Client: The target is the DUF6362 domain-containing protein from Paracoccaceae, and the binder is a 64-residue minibinder.
Target sequence: MNVWTPSLVEERLAEAAFVLKRLPEPRRQGYFSTWPAVLHSFGDKVGQEPKPMRVLPSPQAISRMEETLTWTACLEPVDGRIVWMKAHGERWKEICWSAGLHRSAAHQHWQFGLAVIALTLNKRRFNRNLSKQRVIELASGA
Starting binder sequence: MSREERRRIRRKNRREALRYIKKLASYRARYRKGESSSSSLGSFLFIVTIILIMFLRPPLELDQ

Predicted starting complex, target first:
């Protein structure tokens, strides 16, 4: 039974990229260590104005993101890079430059990468000699 | 694409990968302190390896 489609894989990868972007920066230099952080947490948190910081991802969202990242392990390096860059929101111009491919080739690698992930998640094996287009068709419900 | 342009993009990607790894490590250190650290550390190192492979591995087959 095909549970995963290339579209579902794409959605999960975009979600993973979104969660990764929302992780707090390792150092927040806008407030110095001498700044009274205790006063911020004590006096002004309850009933306060909208905070400029984003809500941190839940532990479940982090685990889901980490699982999704492991899916790219089944891809050739170039395919994984393209799939990730697209999910991360990079423009096709930048993706093509990073991969050393023209746009039509990069787009096909992207579709192929999604297809390979979907087939792998559905525990389906496929002939490695098939064209990229044929693999894309298989993953889409062929 | 020139070889010099690909090297510049690869250096940019390395910096970005390290940034994401640091963000994830910082999050885990803050919010998973006192957890079963051996199991959590193993999964973290696997994820770090995946991020490094996606960002740092050169596309040598595409230079040709």
């Amino acid at each position: 039974m095909n549970v995963w489609t290339p579209s579902l894989v794409e959605e999960r990868l975009a979600e993973a990229a979104f969660v990764l972007k929302r992780l707090p920066e390792p150092r927040r230099q806008g407030y110095f260590s001498t700044w009274p952080a205790v006063l911020h947490s004590f006096g002004d948190k309850v009933g306060q104005e909208p905070k400029p910081m984003r809500v941190l991802p839940s532990p479940q969202a982090i685990s889901r993101m980490e699982e999704t990242l492991t899916w790219t392990a089944c891809l050739e390096p170039v395919d994984g890079r393209i799939v990730w860059m697209k999910a991360h929101g990079e423009r096709w111009k930048e993706i093509c430059w990073s991969a050393g491919l023209h746009r039509s080739a990069a787009h096909q690698h992207w579709q192929f990468g999604l297809a390979v992930i979907a087939l792998t998640l559905n525990k389906r094996r496929f002939n490695r000699n098939l064209s990229k287009q044929r693999v894309i068709e298989l993953a889409s419900g062929a | 694409m020139s070889r010099e342009e690909r090297r510049r993009i690869r250096r940019k990607n390395r910096r970005e990968a390290l940034r994401y790894i640091k963000k994830l490590a910082s999050y885990r250190a803050r919010y998973r302190k006192g957890e079963s650290s051996s199991s959590s550390l193993g999964s973290f190192l696997f994820i770090v390896t995946i991020i490094l492979i996606m960002f740092l591995r050169p596309p040598l087959e595409l230079d040709q």
Every structure and every outcome discussed here comes from a prediction model's scoring of the interface, and none of it has been confirmed by experiment.
The first trial makes two mutations in the binder: glutamate 35 to glutamine, in the loop between its helices, and isoleucine 53 to arginine, in helix 2. How does the pair fare against the start?

Consultant: It ranks better and becomes the current lead. The model cannot place the starting binder reliably, so there are no earlier contacts to compare. In the new pose, Arg53 lies along the target's Pro77, while Gln35 has no lasting contact with the target. The long arginine side chain may suit this edge of the target, but the two mutations arrive together, so neither can be credited alone.

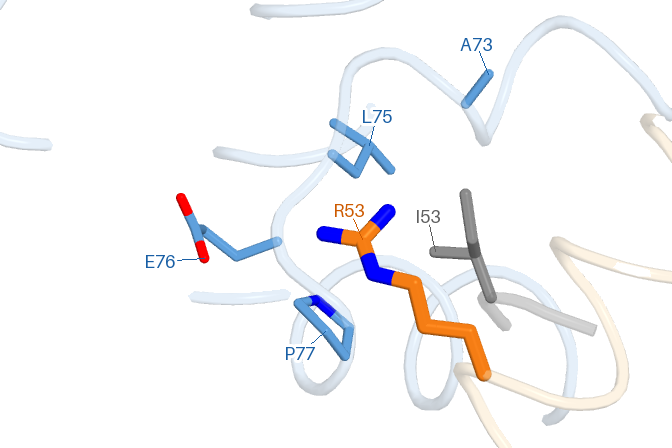
Isoleucine 53 to arginine in the binder, with the old side chain gray, the new one orange and the target's Ala73, Leu75, Glu76 and Pro77 blue. The close-ups each come from a single predicted structure, whose polar contacts are dashed; the discussion ignores those that don't recur across predictions.

Client: The next trial changes glutamate 16 to arginine, in the binder's helix 1. In the current lead, that glutamate sits near the target's Glu90. What happens?

Consultant: The mutation is predicted to be helpful, and the variant takes over as the current lead. Glu16 faces a residue of its own charge. Arg16 instead forms a salt bridge with the target's Glu90 and rests against its His88. Replacing repulsion with attraction is the likely reason, and here a single mutation carries the whole effect. The neighborhood shifts too: the binder's Tyr20 gains a hydrogen bond to His88, while its Asn13 loses one to the target's Ser98.

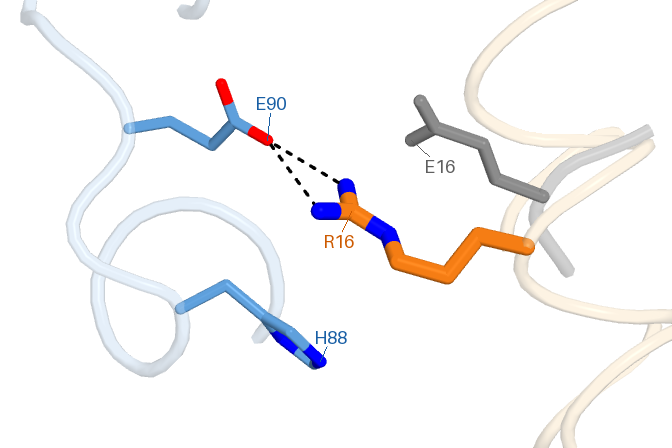
Glutamate 16 to arginine in the binder, near the target's His88 and Glu90.

Client: Now two hydrophobic swaps: leucine 24 to isoleucine in helix 1, and phenylalanine 46 to leucine in helix 2. Leu24 touches the target's Leu20 and Leu23, and Phe46 lies on its Thr70. Does the score move?

Consultant: Hardly at all; the pair is predicted to be harmless, and the current lead stays. Ile24 keeps Leu20 but trades Leu23 for the target's Met65. Leu46 makes only slight contact with Thr70. All four side chains are nonpolar, which probably explains how little changes.

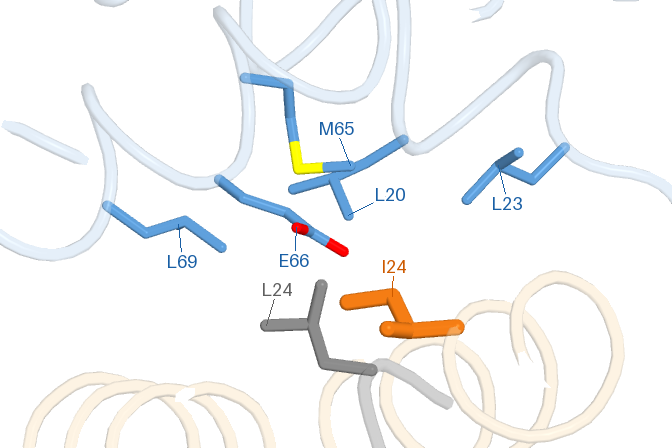
Leucine 24 to isoleucine in the binder, beside the target's Leu20, Leu23, Met65, Glu66 and Leu69.

Client: What about arginine 14 to alanine in helix 1, together with glycine 42 to alanine in helix 2? Neither residue has a lasting contact with the target.

Consultant: The calculation neither favors nor disfavors the pair, so the current lead is unchanged. Neither alanine touches the target, which fits the flat result. A salt bridge between the binder's Arg32 and the target's Glu66 does disappear, with no visible cost in the score.

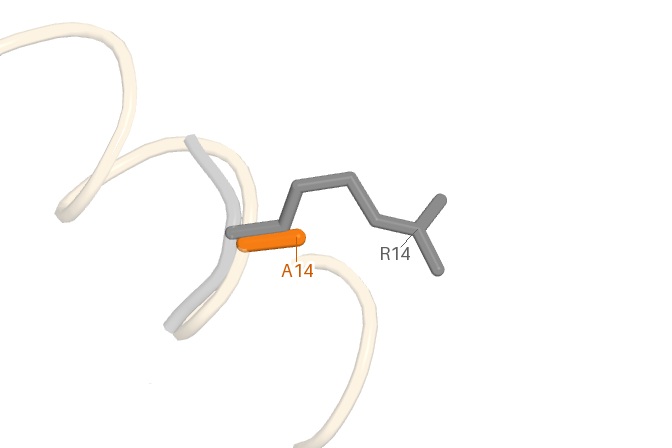
Arginine 14 to alanine in the binder, with no target residue close enough to be drawn.

Client: That brings us to Arg32 itself. One trial mutates arginine 32 to threonine in helix 1 and isoleucine 47 to valine in helix 2. Arg32 pairs with the target's Glu66 and hydrogen-bonds to its Ser63; Ile47 lies on Glu66 and Leu69.

Consultant: This pair is inferior by the score, and the current lead stays. Thr32 loses both of arginine's contacts, whereas Val47 still reaches Glu66 and Leu69. The shorter, uncharged threonine may be the problem, though the trial doesn't separate it from the valine. The earlier loss of the Arg32 salt bridge was harmless, which adds to the doubt.

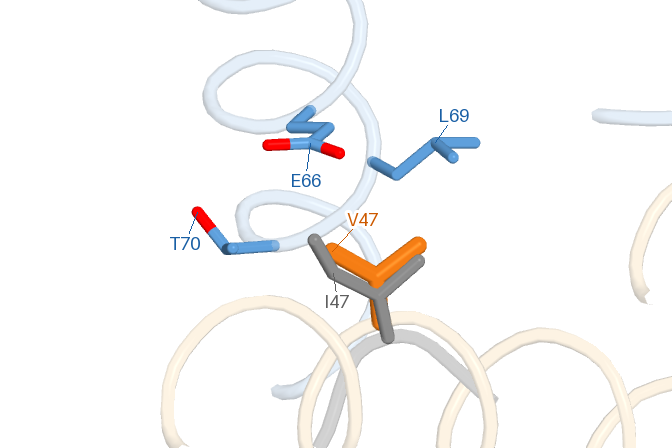
Isoleucine 47 to valine in the binder, near the target's Glu66, Leu69 and Thr70.

Client: Next come lysine 23 to arginine, in helix 1, and glutamate 61 to tyrosine, in the loop near the binder's C-terminus. Lys23 hydrogen-bonds to the backbone of the target's Leu20, Lys21 and Leu23, and Glu61 forms a salt bridge with its Arg81.

Consultant: They rank level with the current lead, which therefore stays. Arg23 keeps only the backbone bond to Lys21 but adds a salt bridge with the target's Glu25. Tyr61 finds no lasting partner, so the link to Arg81 is gone. Both lysine and arginine carry the positive charge that suits Glu25, a plausible reason for the tolerance at position 23.

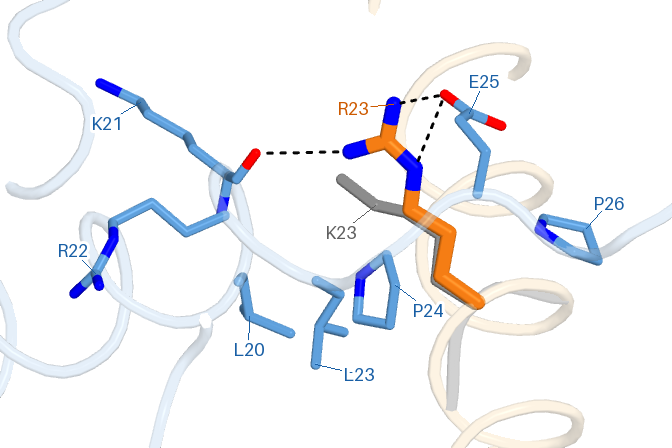
Lysine 23 to arginine in the binder, near the target's Leu20, Lys21, Leu23, Pro24 and Glu25.

Client: Then glutamate 5 to isoleucine, near the start of helix 1, with isoleucine 50 to tryptophan in helix 2. Glu5 only grazes the target's Trp97, while Ile50 sits against Leu69 and Thr70.

Consultant: The pair is disfavored by the calculation, and the current lead holds. The model no longer settles on a dependable pose, so there are no new contacts to read. Tryptophan's bulk may be too much where isoleucine sat, but that is a guess, and the change at position 5 is not ruled out.

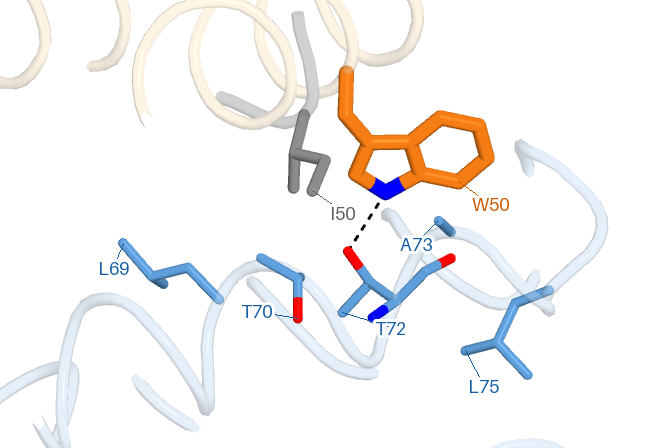
Isoleucine 50 to tryptophan in the binder, near the target's Leu69, Thr70, Thr72, Ala73 and Leu75.

Client: Two helix 1 tyrosines change next: tyrosine 20 to isoleucine and tyrosine 27 to leucine. Tyr20 touches the target's Leu20 and hydrogen-bonds to His88; Tyr27 covers Ile62.

Consultant: No real difference: the pair is predicted to be harmless, and the current lead remains. Ile20 keeps Leu20 but loses His88. Leu27 swaps Ile62 for the target's Leu23 and Leu56. The whole pose shifts as well, so the level score can't be traced to either residue. Nonpolar contact survives at both positions, which may be enough.

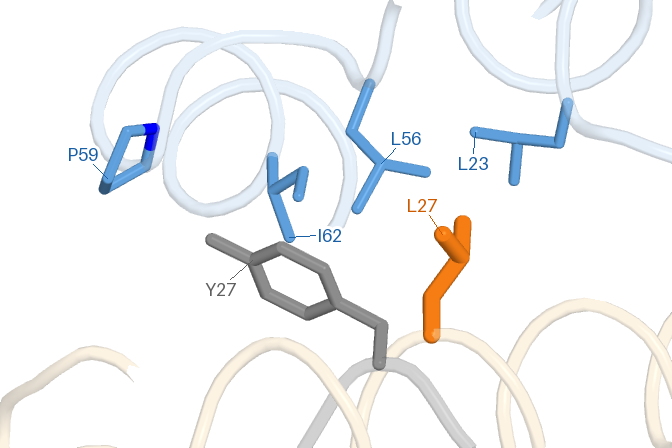
Tyrosine 27 to leucine in the binder, near the target's Leu23, Leu56, Pro59 and Ile62.

Client: A single mutation now: lysine 12 to valine in helix 1. Lys12 forms salt bridges with the target's Glu90 and Glu94.

Consultant: It ranks worse, and the current lead stays. Val12 has no lasting contact with the target. Losing a positive charge opposite two glutamates is the probable cause, at least in this version of the binder.

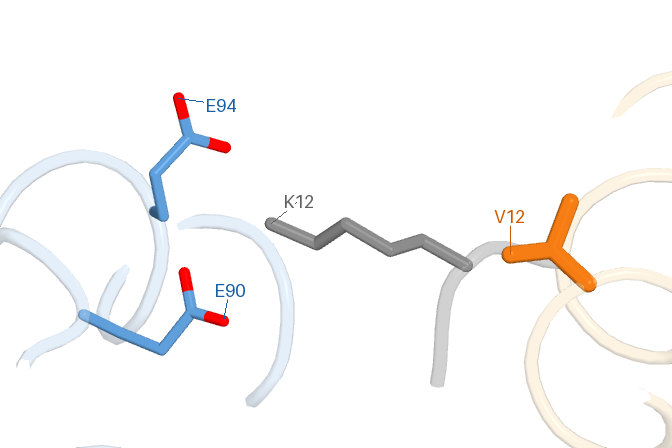
Lysine 12 to valine in the binder, near the target's Glu90 and Glu94.

Client: And glutamate 5 to lysine, alone, at the residue that grazes Trp97?

Consultant: By the score it is neither superior nor inferior, so nothing is carried forward. Lys5 lies more fully against the target's Trp97, yet that extra contact earns no measurable gain. The contacts don't explain why.

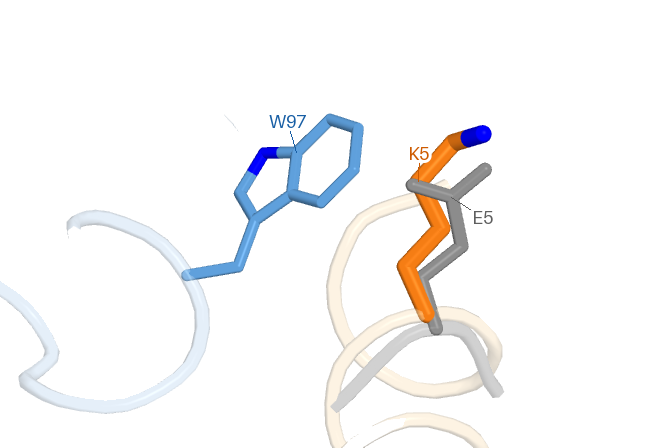
Glutamate 5 to lysine in the binder, near the target's Trp97.

Client: Tyrosine 20 changes again, this time to glutamate, alongside arginine 57 to threonine in the loop after helix 2. Arg57 has no lasting contact with the target.

Consultant: This pair ranks far better and becomes the current lead. Glu20 still touches the target's Leu20 and exchanges the His88 hydrogen bond for one to Trp84. Thr57 settles against Pro77, and its backbone hydrogen-bonds to Arg81. Elsewhere, the binder's Arg8 and Lys12 now reach Trp97, and Asn13 regains Ser98. A smaller residue at 57 may allow a closer approach, but the gain belongs to the pair.

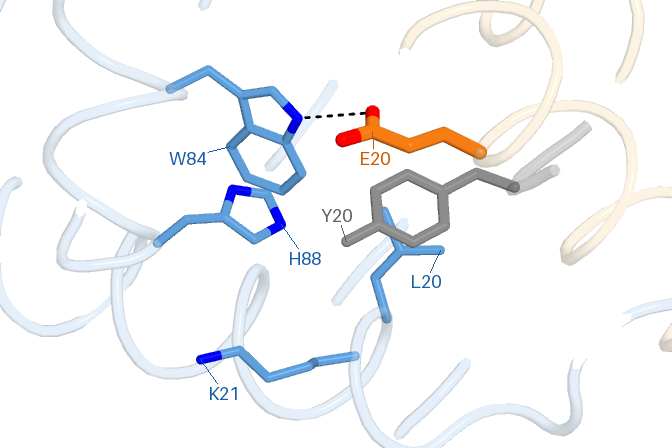
Tyrosine 20 to glutamate in the binder, near the target's Leu20, Lys21, Trp84 and His88.

Client: Methionine 54 to phenylalanine, near the end of helix 2, comes next. Met54 rests on the target's Gly80, Arg81 and Trp84, and its backbone hydrogen-bonds to Arg81.

Consultant: The mutation is predicted to be strongly harmful, so the current lead is kept. Phe54 retains Gly80 and the backbone bond, and adds Thr72 and Pro77, but leaves Trp84. Farther away, Asn13 loses Ser98, and Lys12 and Arg8 lose Trp97. A rigid aromatic ring probably fits less well here than flexible methionine.

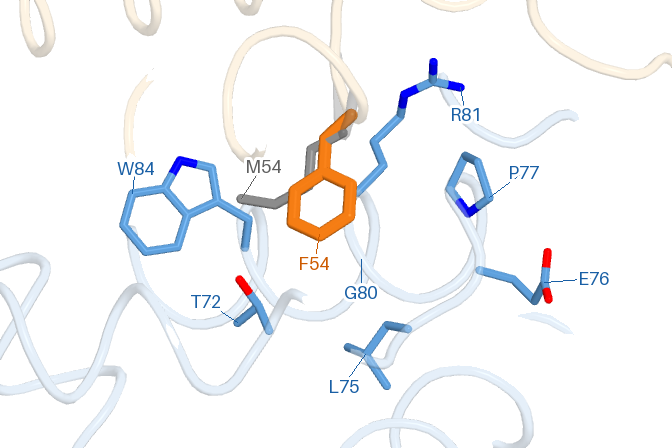
Methionine 54 to phenylalanine in the binder, near the target's Thr72, Pro77, Gly80, Arg81 and Trp84.

Client: Leucine 24 returns, now changed to valine, with serine 26 to alanine, also in helix 1. Leu24 lies on the target's Leu20 and Met65; Ser26 makes slight contact with Pro26.

Consultant: They rank worse, leaving the current lead in place. Val24 has only faint contact with Leu20 and Glu66, while Ala26 sits more firmly on Pro26. Valine is smaller than leucine and may fill the space poorly, though the two mutations are not separated. The binder's Lys23 also loses its salt bridge with the target's Glu25.

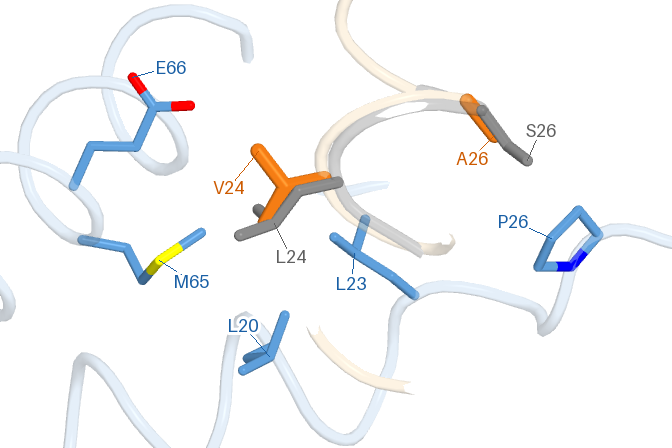
Leucine 24 to valine and serine 26 to alanine in the binder, near the target's Leu20, Leu23, Pro26, Met65 and Glu66.

Client: What follows from asparagine 13 to lysine in helix 1, plus leucine 60 to tryptophan in the C-terminal loop? Asn13 hydrogen-bonds to the target's Ser98. Leu60 nestles against Val78 and Leu101, and its backbone bonds to that of Ala99.

Consultant: The pair is heavily disfavored by the calculation, and the current lead stands. No trustworthy pose emerges, so the contacts cannot show which mutation matters more. Tryptophan is much larger than leucine, and crowding at position 60 is one possible reason.

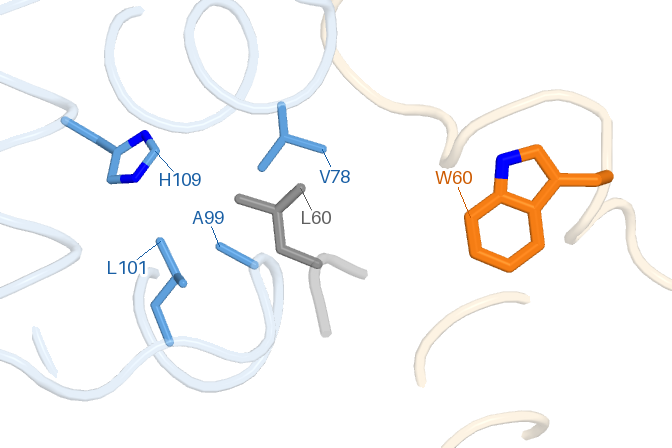
Leucine 60 to tryptophan, laid onto the earlier design's pose, near the target's Val78, Ala99, Leu101 and His109.

Client: Isoleucine 50 is tried again, alone, as aspartate. In the current lead it touches the target's Thr70 and Ala73.

Consultant: Aspartate is inferior by the score, and the current lead stays. Asp50 gains hydrogen bonds to Thr72 and to the backbone of Ala73, yet gives up Thr70, and the binder's neighboring Ile51 loses Leu69. The new polar bonds apparently don't repay putting a charge where a nonpolar side chain was.

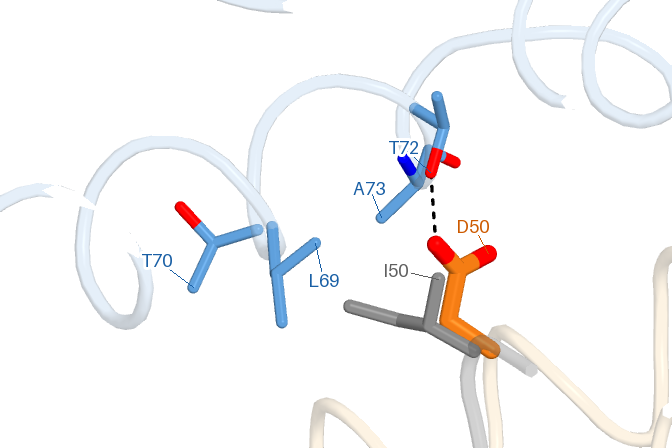
Isoleucine 50 to aspartate in the binder, near the target's Leu69, Thr70, Thr72 and Ala73.

Client: Two helix 2 aromatics change together: phenylalanine 46 to threonine and phenylalanine 55 to tyrosine. Phe46 lies on the target's Thr70, and Phe55 on Arg81, Trp84 and Met85.

Consultant: The score stays essentially where it was, so the current lead is retained. Thr46 loses its contact with the target. Tyr55 keeps Arg81 and Trp84, adds a backbone hydrogen bond to Arg81 and leaves Met85. Tyrosine preserves the aromatic ring, which may be why it is tolerated.

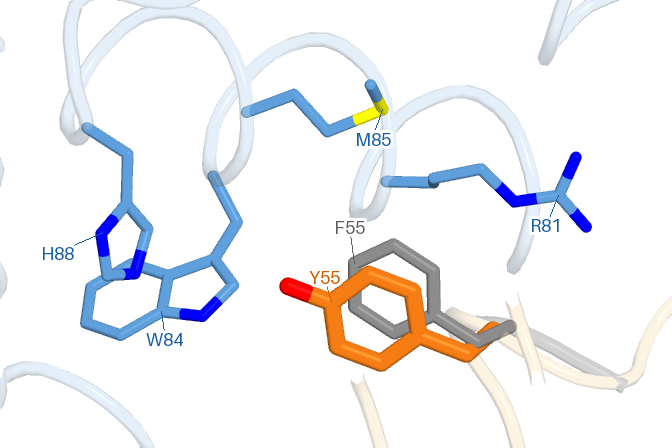
Phenylalanine 55 to tyrosine in the binder, near the target's Arg81, Trp84, Met85 and His88.

Client: Lysine 12 to valine comes back, now paired with serine 38 to proline in the loop between the helices. Lys12 currently bridges to the target's Glu94 and lies on Trp97; Ser38 has no lasting contact.

Consultant: Together they rank better and become the current lead. Val12 gives up Glu94 but keeps Trp97, unlike in its earlier solo trial, when it touched nothing lasting. Pro38 rests on the target's Pro59, Ile62 and Ser63, with a backbone hydrogen bond to Ser63. Nonpolar contact from the proline may account for the gain, but the pairing leaves that unproven.

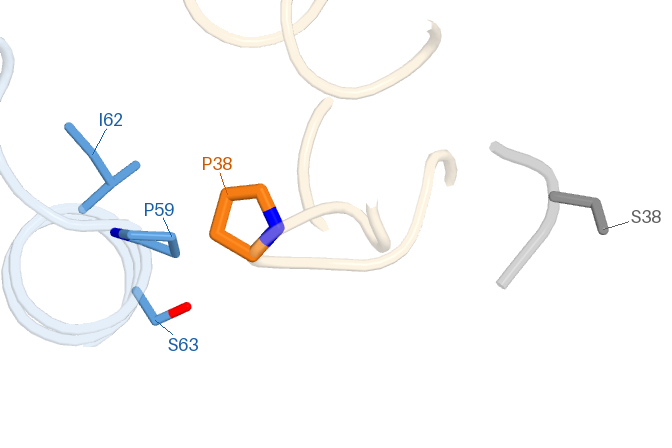
Serine 38 to proline, with the old binder laid onto the new pose, near the target's Pro59, Ile62 and Ser63.

Client: So which design finishes on top, and what does this target want from a binder?

Consultant: That latest lead is the overall best, and it ranks far better than the start.
Final binder sequence: MSREERRRIRRVNRRRALREIKKLASYRARYRKGQSSPSSLGSFLFIVTIILRMFLTPPLELDQ

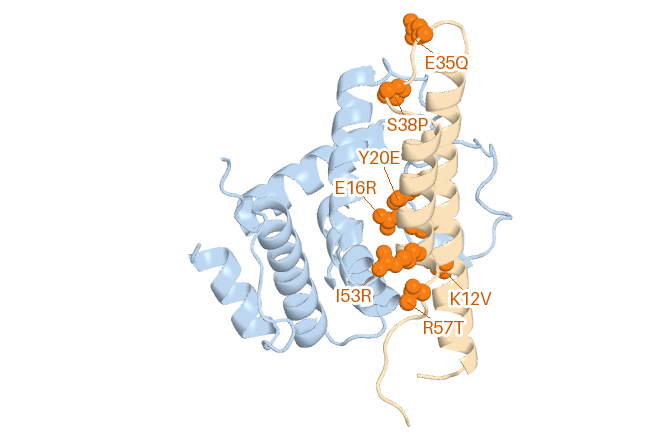
The whole final complex, with the target pale blue, the binder pale orange and the side chains that differ from the start shown as orange spheres.

Consultant: The predictions favor matching each stretch of the target with its own chemistry. On helix 1, position 16 wants a positive charge for the target's Glu90; this is the clearest lesson, because arginine was tested there alone. Position 23 accepts lysine or arginine near Glu25. Position 24 favors a full-sized nonpolar residue against Leu20 and Met65: isoleucine passes, while valine appears in a losing pair. Position 12 depends on context, since valine loses alone but belongs to a later winning pair, where it meets Trp97.

On helix 2, position 50 favors isoleucine beside Thr70 and Ala73. Aspartate alone is worse, and tryptophan appears in a losing pair. Position 54 favors methionine over phenylalanine by a wide margin. Position 55 accepts either phenylalanine or tyrosine near Trp84, and position 46 is forgiving.

Glutamate 20, threonine 57 and proline 38 all belong to winning pairs, so they are promising rather than proven. The predictions advise against negative charge facing Glu90, a charge at position 50 and a bulky ring at position 54. They also urge caution in altering asparagine 13 or leucine 60, whose joint replacement is strongly disfavored. Finally, an added contact is no guarantee: lysine 5 gains one with Trp97, and the score doesn't move.